# Fitting an antibody to the thioester hydrolase bbp_254

The surface covered by this antibody Fv spanned several β-strands, a loop joining two of them, and a neighboring helical patch. It belongs to bbp_254, an uncharacterized acyl-CoA thioester hydrolase from *Buchnera aphidicola* subsp. *Baizongia pistaciae*.

Target sequence: MNIKNQKPKGKMVLRTLAMPADTNANGDIFGGWIMSQMDIGGAILAKEIARGRVVTVSVNGMTFLKSVSVGDVVSCYAHCIRTGNTSITIKIEVWIKKVSSEPLGKFYCTTEAIFVYVAVDEFGQPKTLLPFSII

Starting antibody: VH: EVQLVQSGAEVKKPGASVKVSCKASGYTYTDNLIHWVRQAPGQGLEWIGYILLIIGDTTYRRKFQGRVTMTADTSTSTVYMELSSLRSEDTAVYYCARSDGFSLDFAYWGQGTLVTVSS VL: DVQVTQSPSSLSASVGDRVTITCRSSQSNEYYSPDYGLSWYLHKPGKAPQLLIYEASTRASGVPDRFSGSGSGTDFTLTISSLQPEDFATYYCQQSYGNFDTFGQGTKVEIK

Backbone model:
Amino acid sequence: MNIKNQKPKGKMVLRTLAMPADTNANGDIFGGWIMSQMDIGGAILAKEIARGRVVTVSVNGMTFLKSVSVGDVVSCYAHCIRTGNTSITIKIEVWIKKVSSEPLGKFYCTTEAIFVYVAVDEFGQPKTLLPFSII
Amino acid sequence: EVQLVQSGAEVKKPGASVKVSCKASGYTYTDNLIHWVRQAPGQGLEWIGYILLIIGDTTYRRKFQGRVTMTADTSTSTVYMELSSLRSEDTAVYYCARSDGFSLDFAYWGQGTLVTVSS
Amino acid sequence: DVQVTQSPSSLSASVGDRVTITCRSSQSNEYYSPDYGLSWYLHKPGKAPQLLIYEASTRASGVPDRFSGSGSGTDFTLTISSLQPEDFATYYCQQSYGNFDTFGQGTKVEIK
């Protein structure tokens, strides 16, 4: 069991507000919406590494630690943890800042997961990545 | 509980190939990276490469590129590492290893397979 | 291209001593921080390596509190606060960076 770090790891790839449209009938922010933000954020970093198209092939280790409320600032941080011949593995952390609900100013990680992307050519076929040192 | 069990010791002549197996037991084998690491006598640990089981993607250290092939048989939960064109310097204990999930550490190790290359 | 340099290559110590081993790795870039992929292992002859520390400072499950990892940027340290008889072994740092994993050359901790 690791202790949650006190600050985000990786590059901030996405920042938004949790809006009423993203809630369930009880006013809670959908986990699926959080997952979509994570996938978008991960793909942004993966496309930079691949210098082109990527596709999401798996999501692993998804952990929802705390709920997200309407009005919370939602930030995704992405960190490349591995590249293979065609694959890019990204750790995504979702950090919440309370700006309109208690406790105000609190900043913490609520969700993390591992996303695997594959670089693909214009025909959707796996494409060999350039050596990591070029980027 | 995850266990990695490797095939037994091998003695090979220079120029031959060796294929070492690594069989996983437990639920988590199919979604993970399997790494191969070796240790030659009197030397430190040397990473060889990995296979990403979900898509079969492989990455090999440059010095092994062209001589190593990693494959998986999901029906038997077994990963193979084949090293060809063996030299005396390839004498080593070969380990398979995996992380807990997709982390960058090697939490689980096989028992090791001694490969001896002698004329 | 990851370079991982470990020091010292060996040391002699007594039970109860504080032991410090250092590891120098690659600088971070826009996509990767070395501390995320920095791990420490214990290895005894005839046995598989044992993970001690991952993500530079997080103890693996079942690892005693006397083992701690620290550092940032390019410089990382494994500390054993009070050496025990079972701690005489060879220690390795390992850096994962991009599509490579690299082990340091090892540090042999011997009984004085």

Every structure and effect on binding here is a prediction model's estimate, and none was measured.

Antibody residues carry H: or L: for the heavy or light chain, and target residues have no prefix. Numbering runs sequentially along each chain, not by an antibody scheme. Each step made one or more swaps in the parent, the best design up to that point.

## Arg82 and its surroundings

Step 1. Once H:Leu33 in CDR-H1 was changed to Phe, the binder was predicted to grip the target more tightly than the starting design did. Leucine had rested against Arg82, whereas phenylalanine also reached Thr89. A broad, flat ring suits an arginine side chain and probably covered these strands more fully. This variant became the parent.

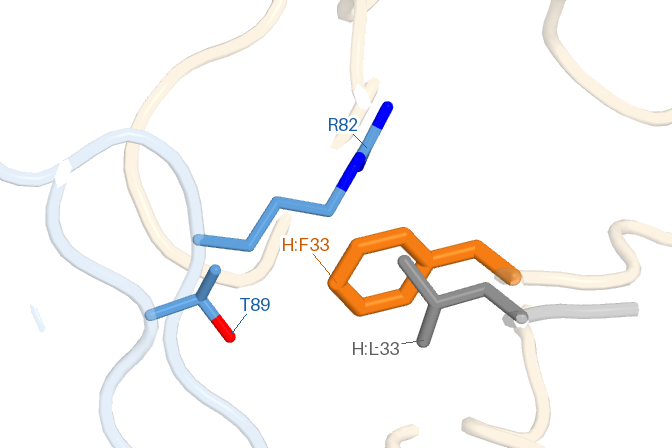
H:Leu33 to Phe beside Arg82 and Thr89, with the old side chain gray, the new one orange and target residues blue. The close-ups each come from a single predicted structure, whose polar contacts are dashed; only those that persist from model to model count as bonds in the text.

Step 2. Under L:Asn29 to Met in CDR-L1, predicted affinity held steady. Asparagine had lain against Phe132, but methionine found no lasting partner. The antibody shifted, taking H:Leu104 off Ile81 and Arg82 while H:Asp31 gained hydrogen bonds to Ser58 and Asn60, perhaps an even trade. The parent was kept.

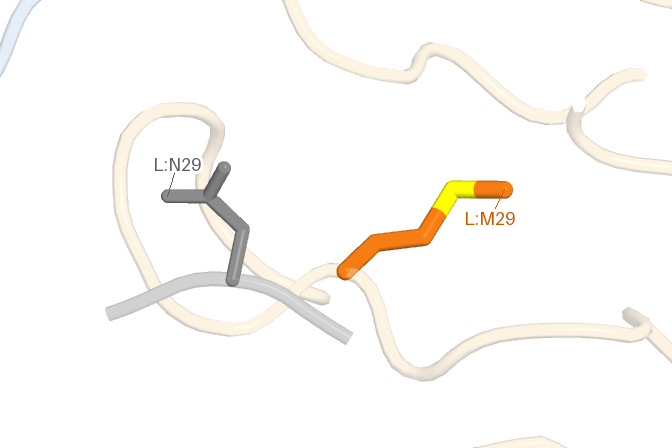
L:Asn29 to Met, with the old binder laid onto the new pose.

Step 3. Scoring H:Phe33 to Tyr suggested poorer binding. The ring stayed on Arg82, but a hydrogen bond replaced its packing against Thr89, and H:Thr58 lost its backbone bond to Asn85. Accommodating the hydroxyl may have disturbed the hold on the target loop, and phenylalanine stayed.

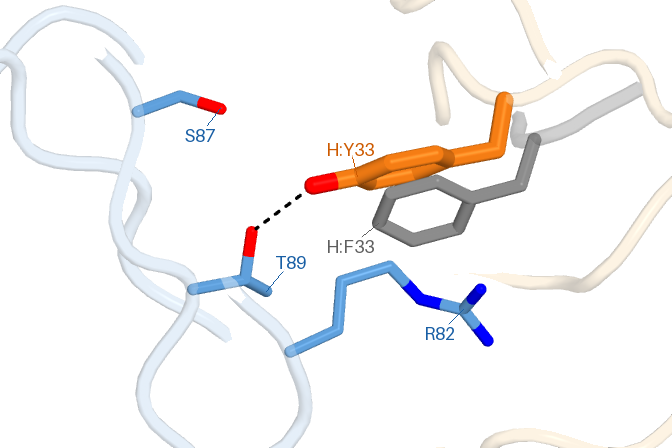
H:Phe33 to Tyr, with Arg82, Ser87 and Thr89.

Step 4. Modeling suggested that, upon changing H:Tyr50 to Leu in CDR-H2, the binder retained its affinity. Leucine still leaned on Arg82 but could not reproduce tyrosine's hydrogen bonds to the backbone of Thr83 and Gly84. Those bonds therefore seemed dispensable, though the swap was not adopted.

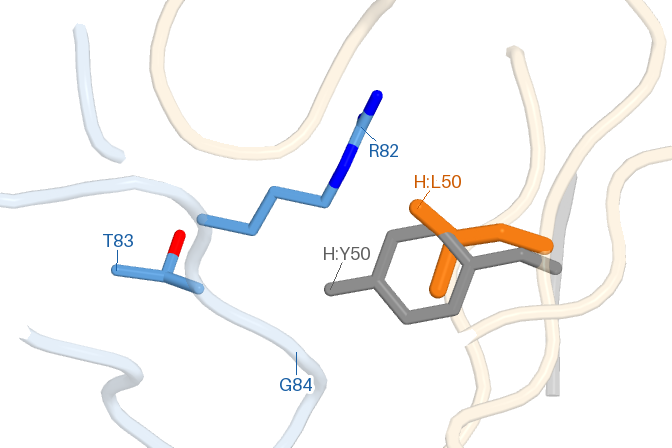
H:Tyr50 to Leu, with Arg82, Thr83 and Gly84.

Step 5. The L:Asn29 to Leu variant was a weaker predicted binder than the parent and was dropped. As with methionine, the Phe132 contact vanished, the antibody moved, and H:Leu104 left Ile81 and Arg82. The contacts did not explain why leucine fared worse than methionine.

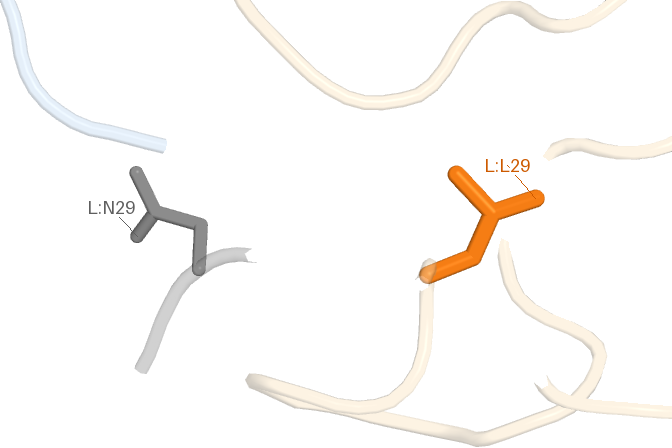
L:Asn29 to Leu, with the old binder superimposed on the new pose.

Step 6. The H:Leu104 to Trp variant, set against the parent, was computed to bind more weakly. This CDR-H3 leucine had packed against Ile81 and Arg82. Tryptophan kept the backbone hydrogen bond to Arg82 but lay on Cys80 and Ile81, suggesting that it was too bulky for the space beside the arginine. Leucine was retained.

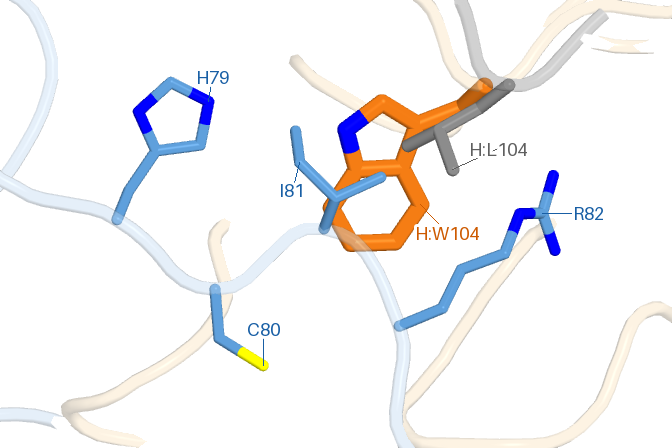
H:Leu104 to Trp, along the strand from His79 to Arg82.

Step 7. Once H:Phe33 was changed to Gln, the modeled grip was probably looser than the parent's. A hydrogen bond to Arg82 replaced the ring's packing against Arg82 and Thr89. A flexible, neutral amide may have been too little compensation, and the swap was set aside.

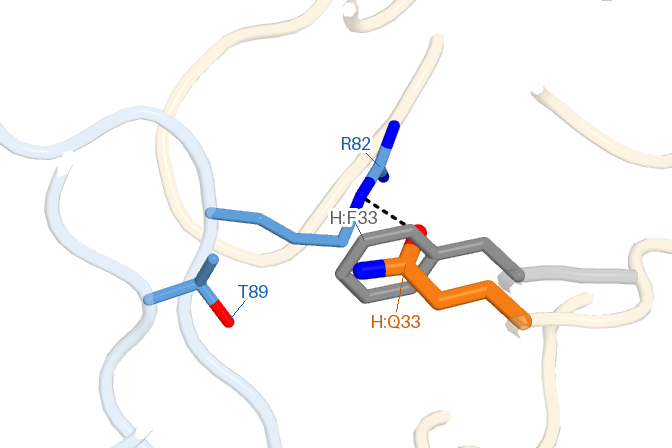
H:Phe33 to Gln, with Arg82 and Thr89.

Step 8. Under H:Phe33 to Asp, computed affinity stayed about level. The ring's packing was again lost, but aspartate formed a salt bridge with Arg82. A full negative charge plausibly repaid more of the loss than glutamine had. The parent remained in place.

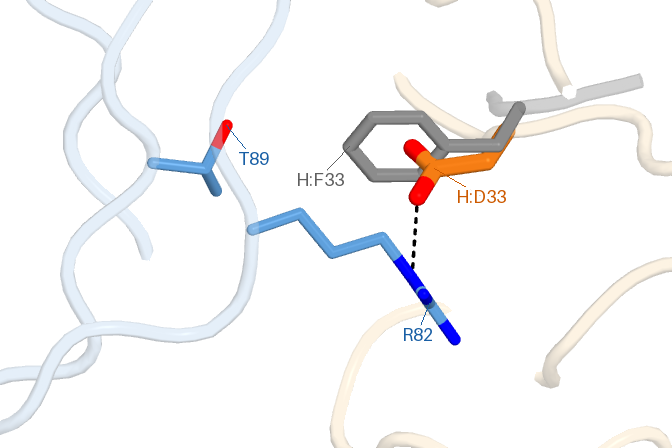
H:Phe33 to Asp, with Arg82 and Thr89.

## The helical patch and the central strand

Step 9. Scoring H:Ile54 to Gln, H:Ile55 to Gly, L:Tyr31 to Asn and L:Tyr36 to Asp together suggested unchanged binding. The isoleucines had only grazed the target; glutamine did likewise, and glycine lost touch. L:Tyr31 had covered Leu45, Glu48, Ile49, Phe132 and Ile135, whereas asparagine kept just Leu45 and the backbone bond to Cys80. In the shifted pose, L:Asp36 replaced packing against His79 with a hydrogen bond and formed a salt bridge with Lys9. Polar gains may have offset lost packing, and none of the swaps was kept.

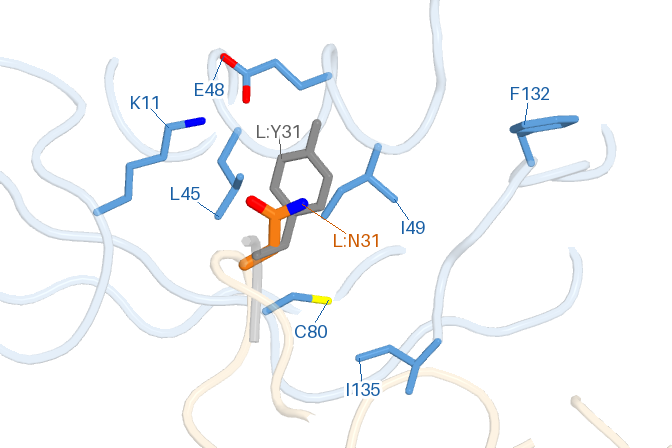
L:Tyr31 to Asn, with target residues including Leu45, Glu48, Ile49, Cys80 and Phe132.

Step 10. Modeling suggested that the binder kept its affinity upon changing H:Phe33 to His. Like phenylalanine, histidine lay against both Arg82 and Thr89, supporting the idea that a ring served well when it packed against both. The parent was unchanged.

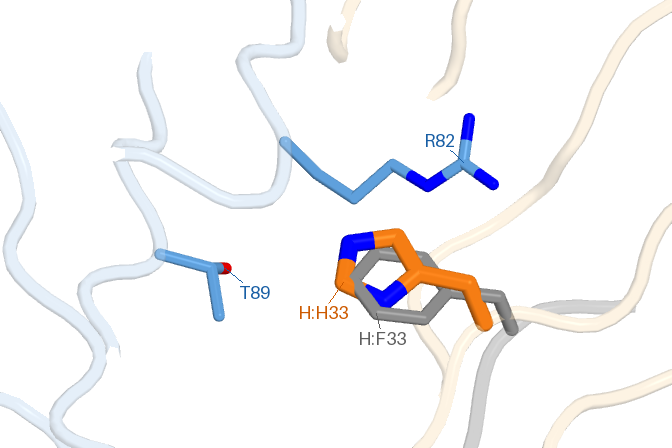
H:Phe33 to His, with Arg82 and Thr89.

Step 11. The L:Asp101 to Glu variant was predicted to be a far weaker binder than the parent. This CDR-L3 aspartate had formed a salt bridge with Arg82. With glutamate, the antibody could not be placed reliably on the target, leaving no contacts to interpret. Since the charge was the same, the extra methylene may have upset a closely fitted pairing. Aspartate stayed.

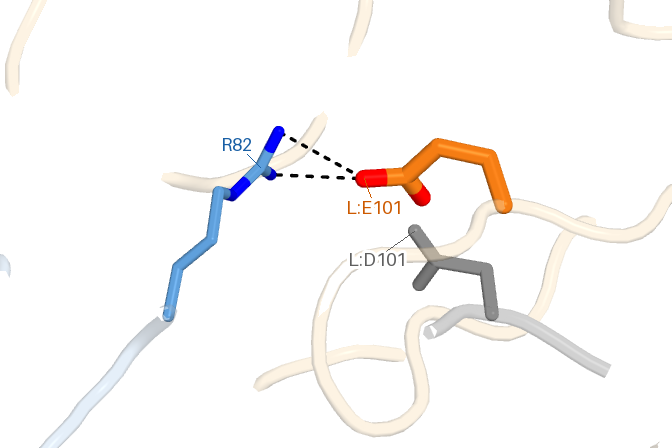
L:Asp101 to Glu, with Arg82.

Step 12. The L:Gly98 to Pro variant, set against the parent, was a stronger binder in the model. Proline preserved glycine's backbone hydrogen bond with Thr83 and added packing against Cys80 and Arg82, while the backbone of neighboring L:Tyr97 gained a bond to Arg82. The ring probably filled unused space and may also have stiffened CDR-L3. This variant became the parent.

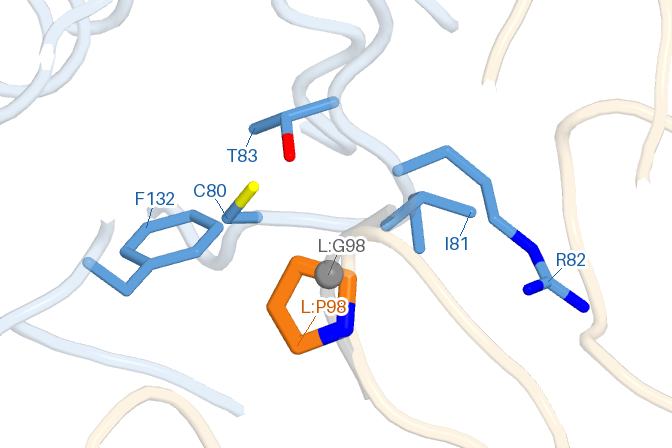
L:Gly98 to Pro, with Cys80 through Thr83 and Phe132.

Step 13. Once L:Tyr31 was changed to Met, the binder was expected to grip about as tightly as the parent. In this parent's model, tyrosine only brushed Cys80 and Ser133. Methionine settled against the nonpolar Leu45 and Ile135, a reasonable chemical match that brought no clear benefit and was not carried forward.

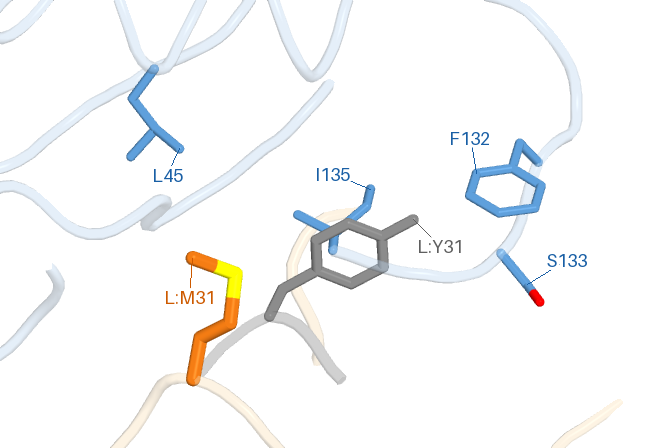
L:Tyr31 to Met, with Leu45, Phe132, Ser133 and Ile135.

## The margins of the contact surface

Step 14. Under H:Asn32 to Tyr, H:Ile34 to Met, L:Ser33 to Asn and L:Phe100 to Tyr, predicted affinity held steady. Of the old residues, only L:Phe100 had reached the target, skimming Arg82, and none of the replacements made a persistent contact. The set was not adopted.

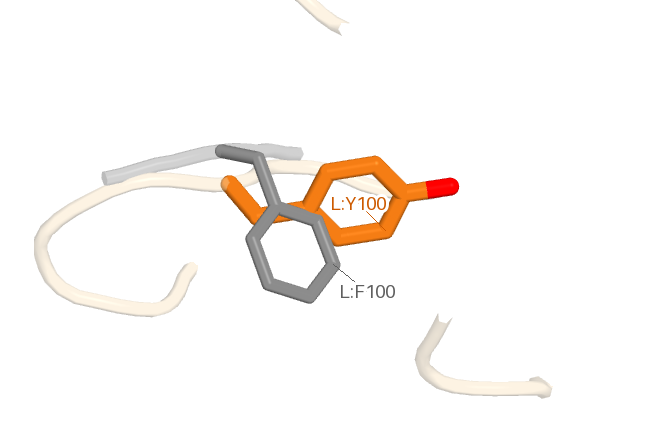
L:Phe100 to Tyr, with no target residue near enough to draw.

Step 15. Scoring H:Ile34 to Met, L:Ser33 to Asn, L:Thr58 to Asn and L:Phe100 to Tyr suggested slightly better binding. Again the faint Arg82 contact disappeared, and no new side chain, including L:Asn58 in CDR-L2, steadily touched the target. Elsewhere, H:Thr59 gained a hydrogen bond to the Thr83 backbone, as it had in step 14, and L:Tyr31 met Leu45. The contacts did not clearly explain the small gain, and no single swap could be credited. All four passed into the new parent.

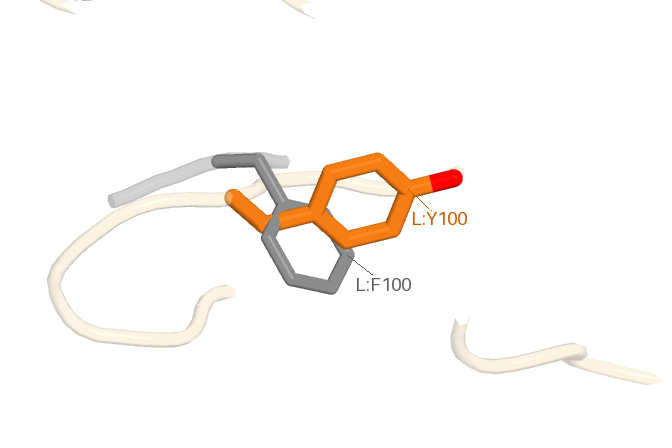
L:Phe100 to Tyr, one swap of this set, with no target residue in drawing range.

## The light-chain loops around Phe132 and Cys80

Step 16. Modeling suggested that, upon changing L:Asn99 to Leu, the binder lost affinity. Asparagine had packed against Phe132, while leucine made only glancing contact with it and Thr83. L:Tyr31 also came away from Ile49 and Phe132. Leucine apparently fitted poorly despite being more hydrophobic, and it was dropped.

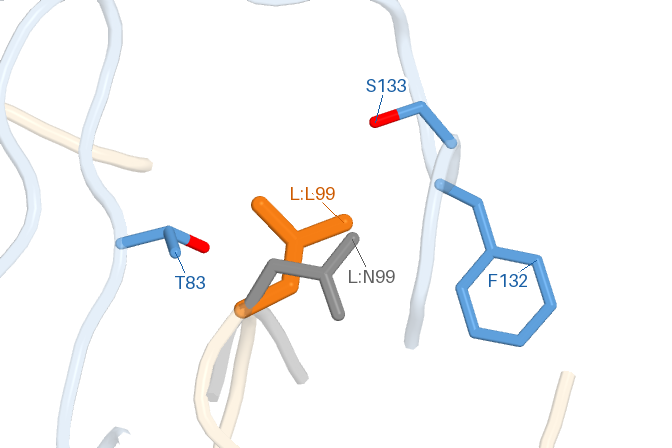
L:Asn99 to Leu, with Thr83, Phe132 and Ser133.

Step 17. The L:Asn99 to Tyr variant was about equal to the parent in predicted binding. Tyrosine maintained the packing against Phe132, which suggested that keeping this contact mattered more than side-chain size. Asparagine remained.

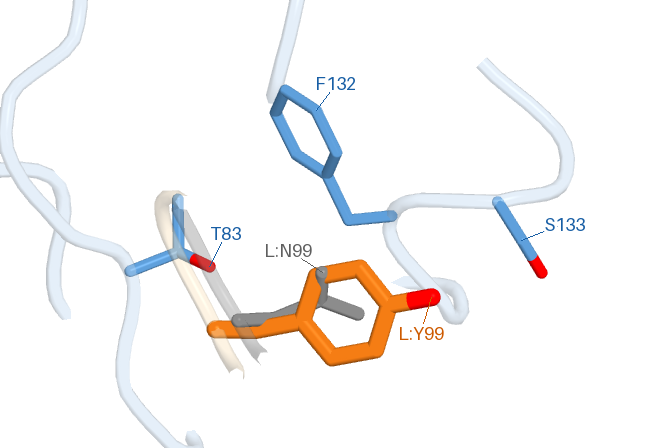
L:Asn99 to Tyr, with Thr83, Phe132 and Ser133.

Step 18. The variant combining L:Asn29 to Leu, L:Tyr32 to Ser, L:Pro34 to Leu and L:Tyr97 to Leu, set against the parent, was computed to be an equivalent binder. The three CDR-L1 positions had made little or no contact. Now L:Leu29 grazed Ile134, L:Ser32 lay against Gly10 and Lys11 with a backbone bond to Gly10, and L:Leu34 met Lys9 and His79. L:Leu97 preserved the backbone bond to Arg82. Meanwhile, L:Tyr31 left Leu45 and Ile49 for Gly10, Lys11 and His79, so the loop seemed to exchange one foothold for another. The parent was kept.

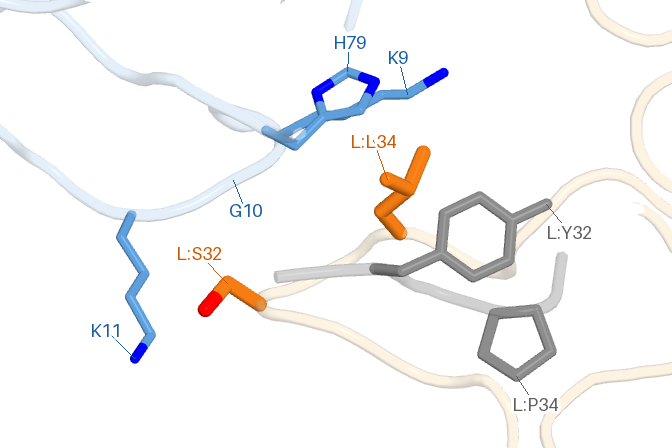
L:Tyr32 to Ser and L:Pro34 to Leu near Lys9, Gly10, Lys11 and His79, with the old binder laid onto the new pose.

Step 19. Once L:Pro98 was changed to Glu, the binder was predicted to grip far more loosely than the parent. Glutamate still touched Phe132 but lost proline's packing against Cys80 and Arg82 and its backbone bond with Thr83. It formed no salt bridge with the arginine, so the swap probably gave up a snug fit for an unpaired charge. Proline stayed.

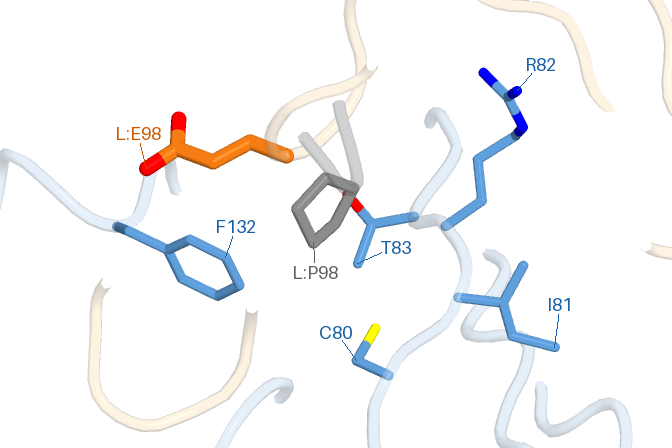
L:Pro98 to Glu, with Cys80 through Thr83 and Phe132.

## The whole interface

The best design was the one from step 15, carrying H:Leu33 to Phe, H:Ile34 to Met, L:Ser33 to Asn, L:Thr58 to Asn, L:Gly98 to Pro and L:Phe100 to Tyr. It was predicted to bind far better than the start, with moderate confidence in the modeled interface.

Final antibody: VH: EVQLVQSGAEVKKPGASVKVSCKASGYTYTDNFMHWVRQAPGQGLEWIGYILLIIGDTTYRRKFQGRVTMTADTSTSTVYMELSSLRSEDTAVYYCARSDGFSLDFAYWGQGTLVTVSS VL: DVQVTQSPSSLSASVGDRVTITCRSSQSNEYYNPDYGLSWYLHKPGKAPQLLIYEASNRASGVPDRFSGSGSGTDFTLTISSLQPEDFATYYCQQSYPNYDTFGQGTKVEIK

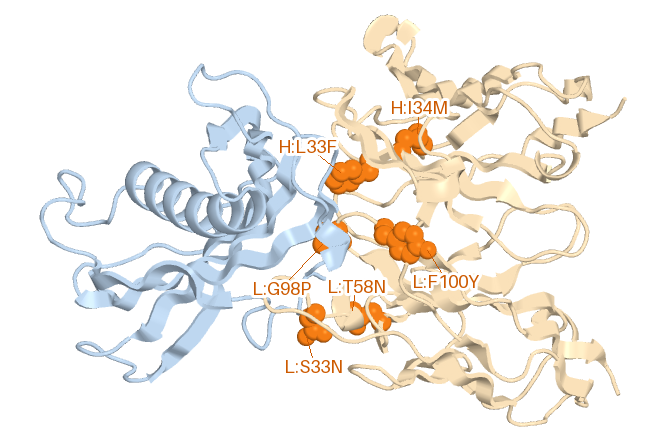
The final complex, with the target pale blue, the binder pale orange and side chains that differ from the start as orange spheres.

The predictions favored a close-fitting enclosure for Arg82: a short acidic side chain at L:101, leucine at H:104, proline at L:98 with its backbone bonded to Thr83, and phenylalanine at H:33 extending to Thr89. Histidine or aspartate served about equally at H:33, as did leucine in place of tyrosine at H:50.

Around this center, the models favored a residue at L:99 that could stay against Phe132, either asparagine or tyrosine. L:Tyr31 covered the helical patch, although other arrangements of its loop were tolerated. H:Asp57 and H:Thr58 held the loop around Asn85, H:Phe102 lay across the strands, and L:Glu55 paired with Lys9, but these positions were not varied.

The predictions weighed most heavily against glutamate at L:98 or L:101. They also disfavored tryptophan at H:104, leucine at L:99, leucine as a lone swap at L:29, and tyrosine and probably glutamine at H:33. Near Arg82, a complementary charge or a larger side chain appeared useful only when its length and shape also fitted.